# Side-chain substitutions in a minibinder against MntR

The target is the bacterial transcriptional regulator MntR.

Target sequence: MAIHKSGEDYLEAVMMIHKEKGKVRSSDLVKKMGFSKPSICNAVALLEKDGYLIMNEDKTLELTKKGKSVADKMYERHSFFVRWLESLGVSPEVAEEEGCAIEHNVSDDTFEKIKKAYESQI

Starting binder sequence: SIAKNISETIIRRLQRTGALDRAARAQSRRTGKPLSGDELRQSLERKARQAESPADAIIAVMTTLTRAAQ

This is the structural model for those sequences.
Amino acid sequence: MAIHKSGEDYLEAVMMIHKEKGKVRSSDLVKKMGFSKPSICNAVALLEKDGYLIMNEDKTLELTKKGKSVADKMYERHSFFVRWLESLGVSPEVAEEEGCAIEHNVSDDTFEKIKKAYESQI
Amino acid sequence: SIAKNISETIIRRLQRTGALDRAARAQSRRTGKPLSGDELRQSLERKARQAESPADAIIAVMTTLTRAAQ
Repeated sequence: MAIHKSGEDYLEAVMMIHKEKGKVRSSDLVKKMGFSKPSICNAVALLEKDGYLIMNEDKTLELTKKGKSVADKMYERHSFFVRWLESLGVSPEVAEEEGCAIEHNVSDDTFEKIKKAYESQI
Repeated sequence: SIAKNISETIIRRLQRTGALDRAARAQSRRTGKPLSGDELRQSLERKARQAESPADAIIAVMTTLTRAAQ
């Protein structure tokens, strides 16, 4: 479970860096996530083995269709919590940080229930 | 207790951001009745503990806080 959530975080990070820079390398993940390079390299290798990532010959990282599906779901829940926090008057910078923290603690099934119930009540 | 961990984490983080203090002030202005950020925190924690599931706990926190902050 912790490894699965950690894997989802890597996939979302790859997508977010791609949106910013267009190309993604393991060094970008080190900077963004703050984990050691050996840990990043090991996680990338596992995600590639499981069909979520591809490492190109030039060492850039790309999401597979399977990887992009996961990253899109994580981005949706990130955006949901960030927008909610901003609606409470939290600054955009803090909302981004705290929205990310909340998203890390919520499973797909729990998020879908929250989203459905919250949107129907508001 | 493990089922409640996520909602407790959310409440703690909201307190750190000042969101609870701001929401309590907004509610006090709107209702004319005093409410502190700490009283709002205790209310959120109570609602979260009484919820039937982790999702219900989070929903209760979010809806209560959103309404307070209006």

Every structure and binding outcome here comes from computation, not measurement.

## 1. R13V

In the starting binder, our first working design, R13 on helix 1 touches target A101 and forms a salt bridge with E98. R13V is predicted to bind more weakly. Its contacts cannot be modelled reliably, but losing the charge pair is a plausible cost.

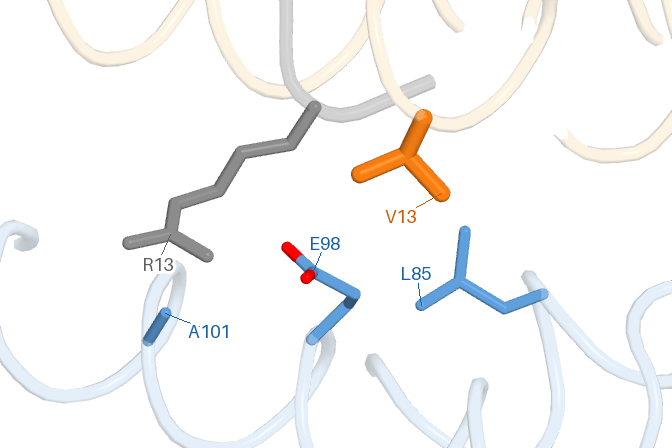
R13V near target L85, E98 and A101, with the old side chain gray, the new one orange and target residues blue. The close-ups each come from a single predicted structure, whose polar contacts are dashed; some don't hold up in repeat predictions, and the text doesn't count them.

## 2. L14M and T63W

Binder L14 on helix 1 meets target W84, while T63 on helix 4 meets Y118. With L14M and T63W, predicted affinity falls. The binder's placement becomes uncertain; tryptophan may be too bulky, though either substitution could be responsible.

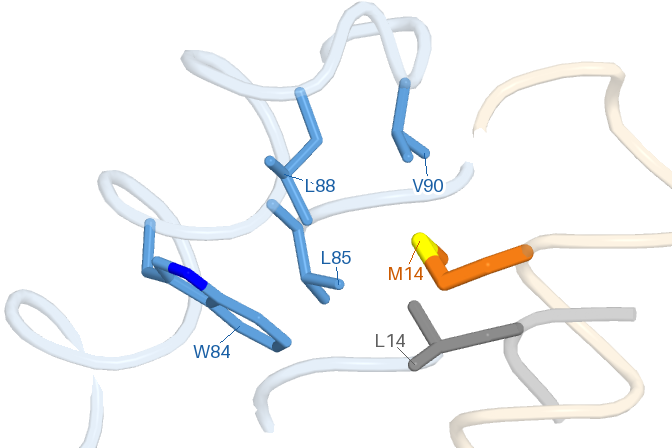
L14M beside target W84, L85 and L88.

## 3. R13Y, A19K and L65F

These substitutions replace the arginine paired with target E98, a helix 2 alanine grazing V90, and a helix 4 leucine against W84 and L88. They are predicted to destabilize the complex greatly. No dependable structure results, but a lost salt bridge and crowding by new rings could both contribute.

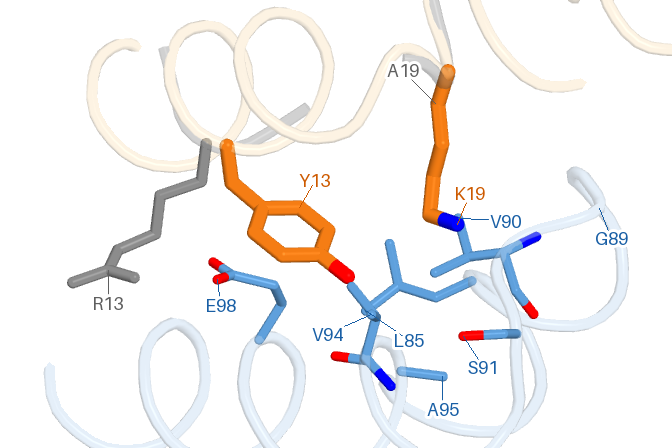
R13Y and A19K overlaid on the earlier pose, near target V90, V94 and E98.

## 4. R16L, A55S and M62Y

Binder R16 also pairs with target E98. On helix 4, A55 touches target K113, and M62 sits among F80, F81, W84 and Y118. Predicted affinity falls sharply. The new contacts are unknown, though rigid, hydroxyl-tipped tyrosine may fit this aromatic pocket less well than flexible methionine.

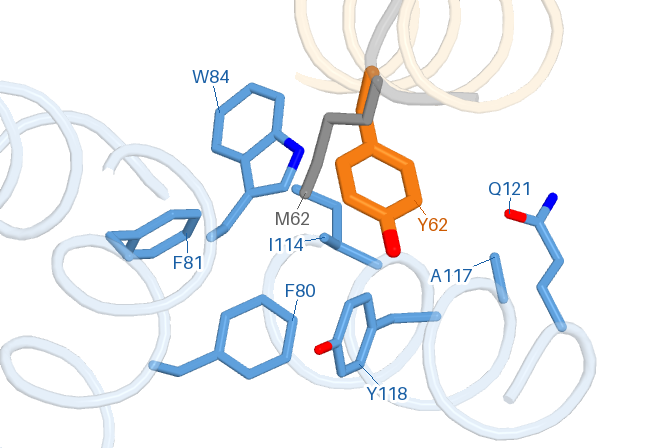
M62Y among target F80, F81, W84 and Y118.

## 5. I6V and M62Q

I6V shortens a helix 1 residue touching target N105, and M62Q replaces the pocket methionine. The design is predicted to bind much more weakly and cannot be placed reliably. Glutamine is close to methionine in size, but its polar amide is probably costly to bury.

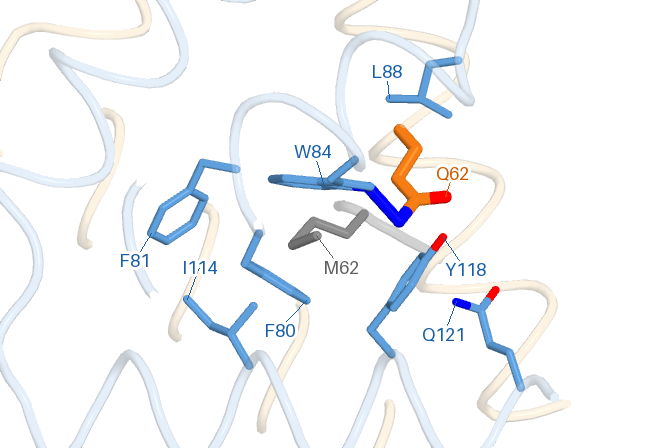
M62Q among target F80, F81, W84 and Y118.

## 6. R13W and M62Y

Aromatic rings replace both the arginine beside target E98 and the methionine in the aromatic pocket. Predicted affinity drops steeply, leaving no trustworthy arrangement. Sharing M62Y with design 4 casts suspicion on tyrosine, although both designs also remove a salt bridge.

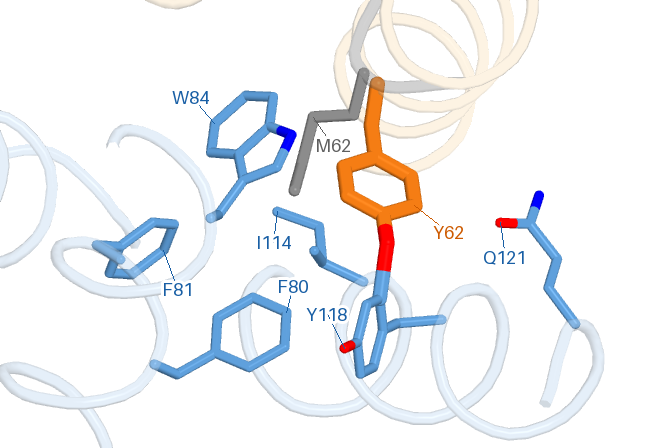
M62Y near target F80, W84, I114 and Y118.

## 7. I59M and T63W

On helix 4, I59 rests against target I114 and A117, and T63 against Y118. Together, I59M and T63W are predicted to destabilize the complex. The geometry is unresolved, but a second decline with T63W hints at limited room there.

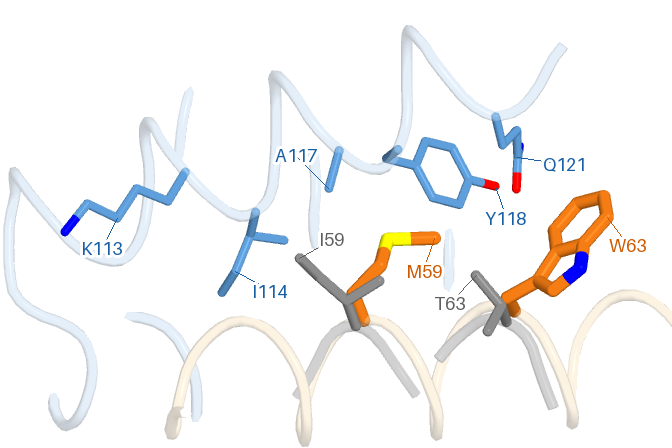
I59M and T63W beside target I114, A117 and Y118.

## 8. T17L and M62Q

T17L alters a helix 1 contact with target V94 and E98, while M62Q again replaces the pocket methionine. This pair is predicted to bind far more weakly. No clear binding mode emerges, and burying the amide is the likeliest common cause with design 5.

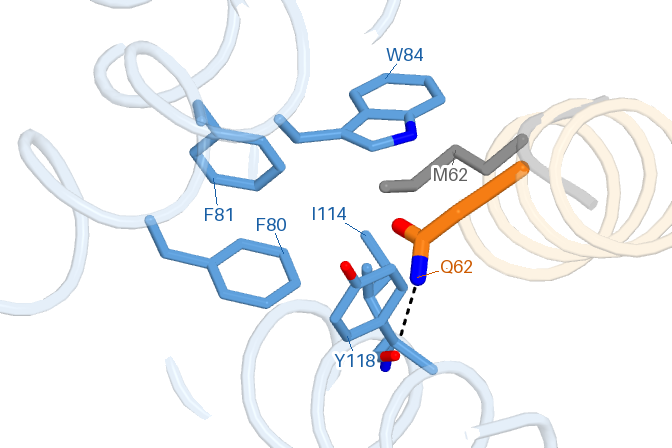
M62Q near target F80, F81, W84 and I114.

## 9. A3D

Binder A3, near the start of helix 1, has no consistent target partner. With A3D, predicted affinity rises, and this becomes the working design.

D3 hydrogen-bonds to the backbone and side chain of target S107 and to T110, which it also rests against. Elsewhere, binder M62 loses contact with target F81. A short carboxylate is well suited to accepting hydrogen bonds from backbone NH groups and hydroxyls, so it probably anchors this end of the helix.

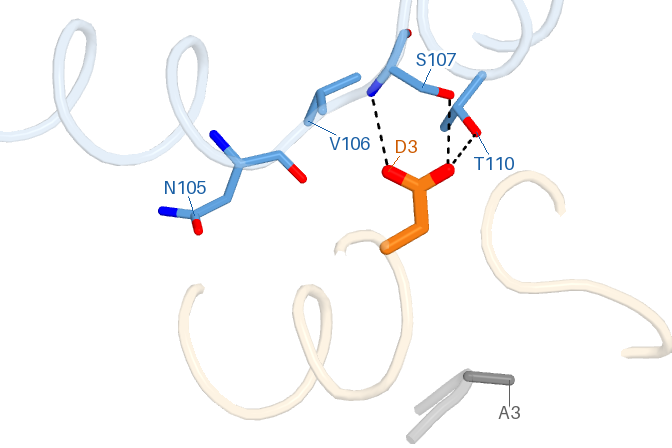
A3D near target S107 and T110, with the old binder overlaid on the new pose.

## 10. I59L and T66I

Binder I59 contacts target I114 and A117. Further along helix 4, T66 hydrogen-bonds to target W84 and Y118 and touches I122. The two substitutions are predicted to destabilize the complex severely. The pose is uncertain, but isoleucine lacks threonine's hydroxyl, making lost hydrogen bonds a likely contributor.

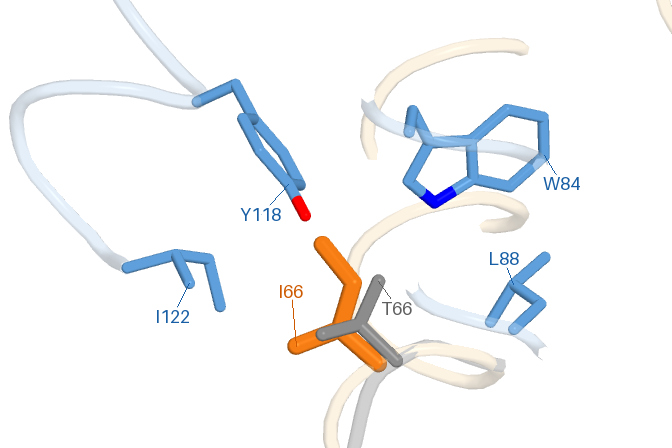
T66I overlaid on the earlier pose, near target W84, Y118 and I122.

## 11. R13Y, A19G and M62R

Binder R13 pairs with target E98, A19 brushes V90, and M62 meets F80, W84, I114 and Y118. Replacing all three makes predicted affinity fall sharply, with no reliable structure. A buried charge at position 62 is probably expensive, and glycine may loosen helix 2.

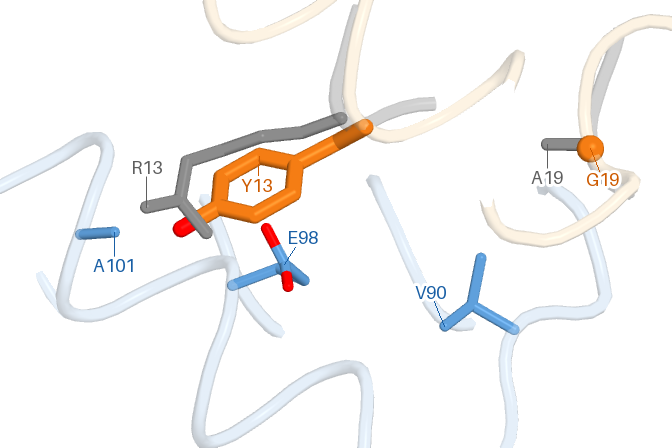
R13Y and A19G overlaid on the earlier pose, near target V90, E98 and A101.

## 12. L65Y

Binder L65 lies against target W84 and L88. L65Y alone is predicted to bind much more weakly. Although its contacts are unresolved, the similar result with phenylalanine in design 3 suggests that a ring fits poorly here.

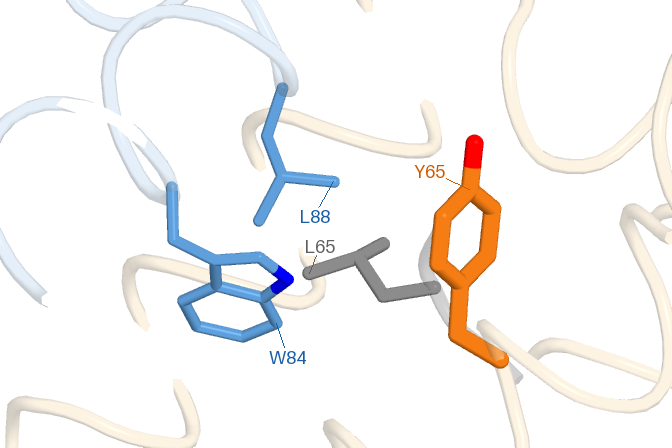
L65Y beside target W84 and L88.

## 13. I2P and R13V

I2P replaces a residue skimming target H104 and N105, and R13V again removes a salt bridge to E98. Predicted affinity is essentially unchanged, so neither is kept.

V13 still touches target E98. Binder I59 gains contact with target K113, M62 regains F81, and R67 hydrogen-bonds to Q121. These contacts, or the D3 anchor absent from design 1, may offset the missing charge pair.

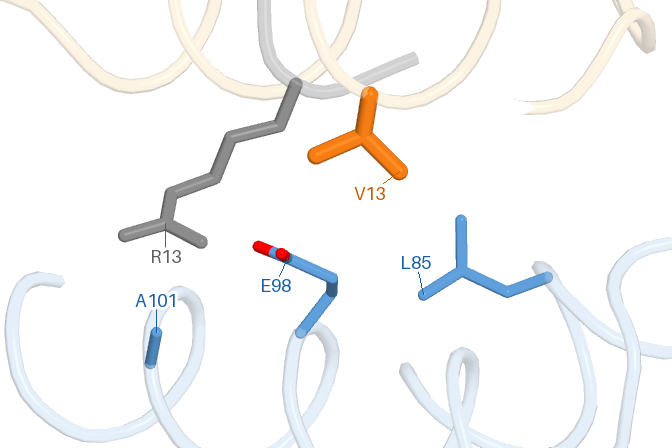
R13V near target L85, E98 and A101.

## 14. I2M and M62R

I2M changes the light contact with target H104 and N105, while M62R replaces the pocket methionine. The design is predicted to bind far more weakly and has no dependable placement. As in design 11, arginine's charge probably conflicts with the nonpolar surroundings.

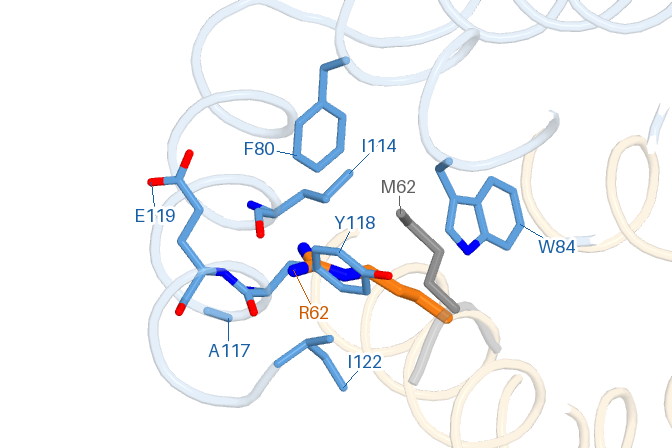
M62R overlaid on the earlier pose, among target F80, W84, I114 and Y118.

## 15. I6L, R13V and L65I

Binder I6 touches target N105, R13 meets E98 and A101, and L65 meets W84 and L88. The three substitutions are predicted to stabilize the complex, and all join the working design.

L6 reaches target I102 and V106 as well as N105, and V13 nestles against L85, E98 and I102. Binder R16 now also lies against target E98, whereas I65 only grazes its partners. Broader nonpolar contact along helix 1 may outweigh the lost salt bridge, but no single substitution can take the credit.

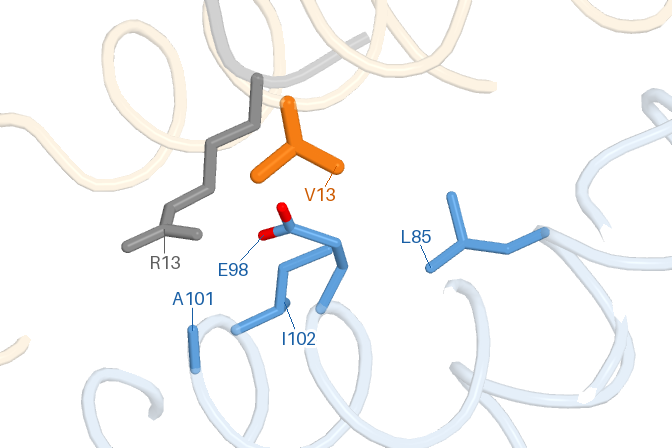
R13V among target L85, E98, A101 and I102.

## 16. I59M and M62F

Binder I59 contacts target I114 and A117, while M62 contacts F80, F81, W84 and I114. With I59M and M62F, predicted affinity falls.

M59 trades target A117 for K113, and F62 trades F81 for Y118. Target W84 gains contact with binder I65 but loses L14. Even a nonpolar ring may shift the fit around the pocket, although I59M could also be responsible.

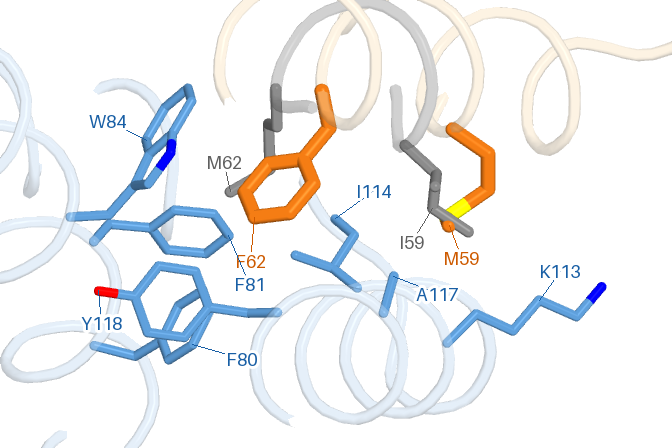
M62F and I59M near target F80, W84, K113, I114 and Y118.

## 17. A19M and I58A

Binder A19 scarcely reaches target L88 and V90, and I58 on helix 4 touches I114. This design is predicted to bind more tightly, so both substitutions are carried forward.

M19 settles against target L88 and V90, while A58 still meets I114. Binder T9 gains target I102 and I65 gains W84, though R22 loses its contact with G89 and its hydrogen bond to the L88 backbone. Methionine's reach probably covers more nonpolar surface, and the smaller alanine may ease the fit; their effects are not separated.

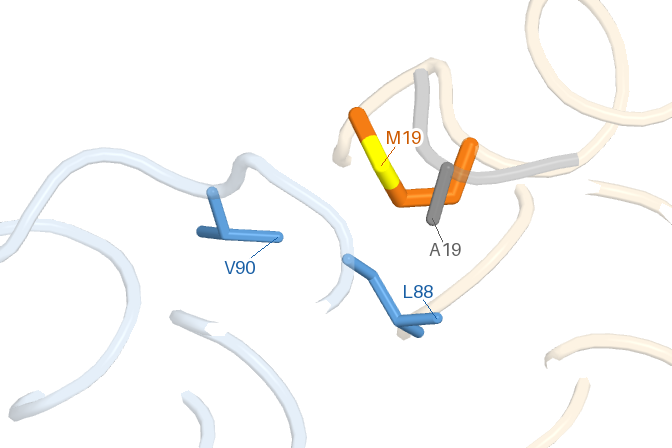
A19M beside target L88 and V90.

## 18. V13Y and R22V

Binder V13 sits against target L85, E98 and I102, and R22 on helix 2 skims L88 and G89. V13Y with R22V is predicted to destabilize the complex.

Y13 hydrogen-bonds to the target backbone at V94 and A95 and exchanges I102 for G99, while V22 has no lasting partner. Despite added contacts from binder T9 and T66, R16 and T17 no longer rest against target E98. Tyrosine may displace its neighbours at a cost its hydrogen bonds cannot repay.

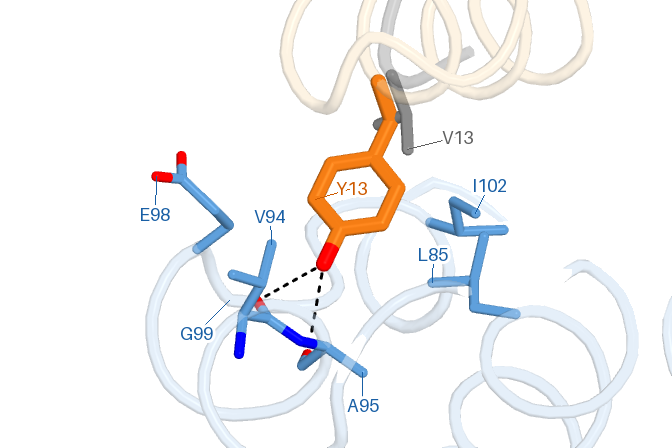
V13Y near target L85, V94, A95 and E98.

## 19. I2E and L6Y

Binder I2 now touches target K5, N105 and V106, and L6 shares the latter two. The design with I2E and L6Y is predicted to bind more weakly.

E2 merely brushes target N105. Y6 contacts target I102, V106 and I114 and hydrogen-bonds to the I102 backbone, but binder T9 and I10 lose I102, and T17 loses V90. The ring may push helix 1 outward, while glutamate gives up nonpolar contact.

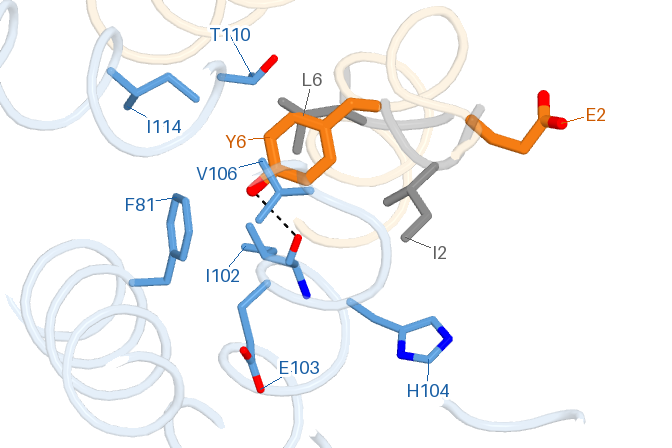
L6Y and I2E near target I102, V106 and I114.

## What MntR wants from a binder

Design 17 is the best overall and is predicted to bind much more tightly than the start. It carries A3D, I6L, R13V, A19M, I58A and L65I.

Final sequence: SIDKNLSETIIRVLQRTGMLDRAARAQSRRTGKPLSGDELRQSLERKARQAESPADAAIAVMTTITRAAQ

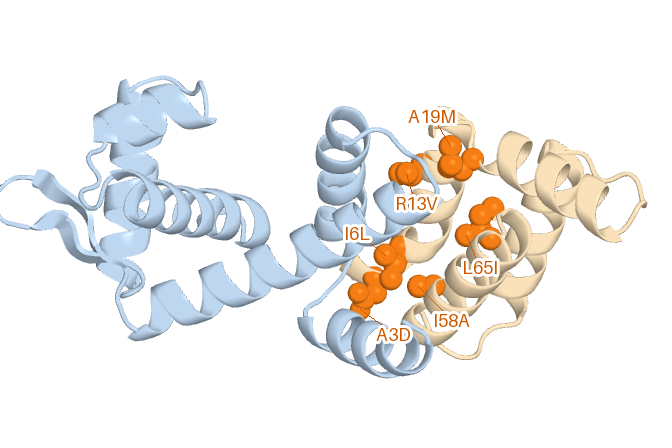
The final complex, with the target pale blue, the binder pale orange and side chains that differ from the start as orange spheres.

The predictions favor a nonpolar, largely aliphatic binding face. On helix 4, flexible M62 fills the pocket of target F80, F81, W84 and I114, flanked by binder A58, I59 and I65. On helix 1, I2, L6, I10, V13 and L14 supply modestly sized hydrophobic side chains, while M19 on helix 2 reaches target L88 and V90.

Polar groups are favored where they have specific partners: binder D3 with target S107 and T110, R16 with E98, and T66 with W84 and Y118. Position 13 depends on context, since valine lowers predicted affinity alone yet belongs to the best combination.

The predictions disfavor tyrosine at binder position 65. Less certainly, because these substitutions come in groups, they also disfavor polar, charged or aromatic replacements for M62, large rings at positions 6, 13 and 63, and removal of the T66 hydroxyl.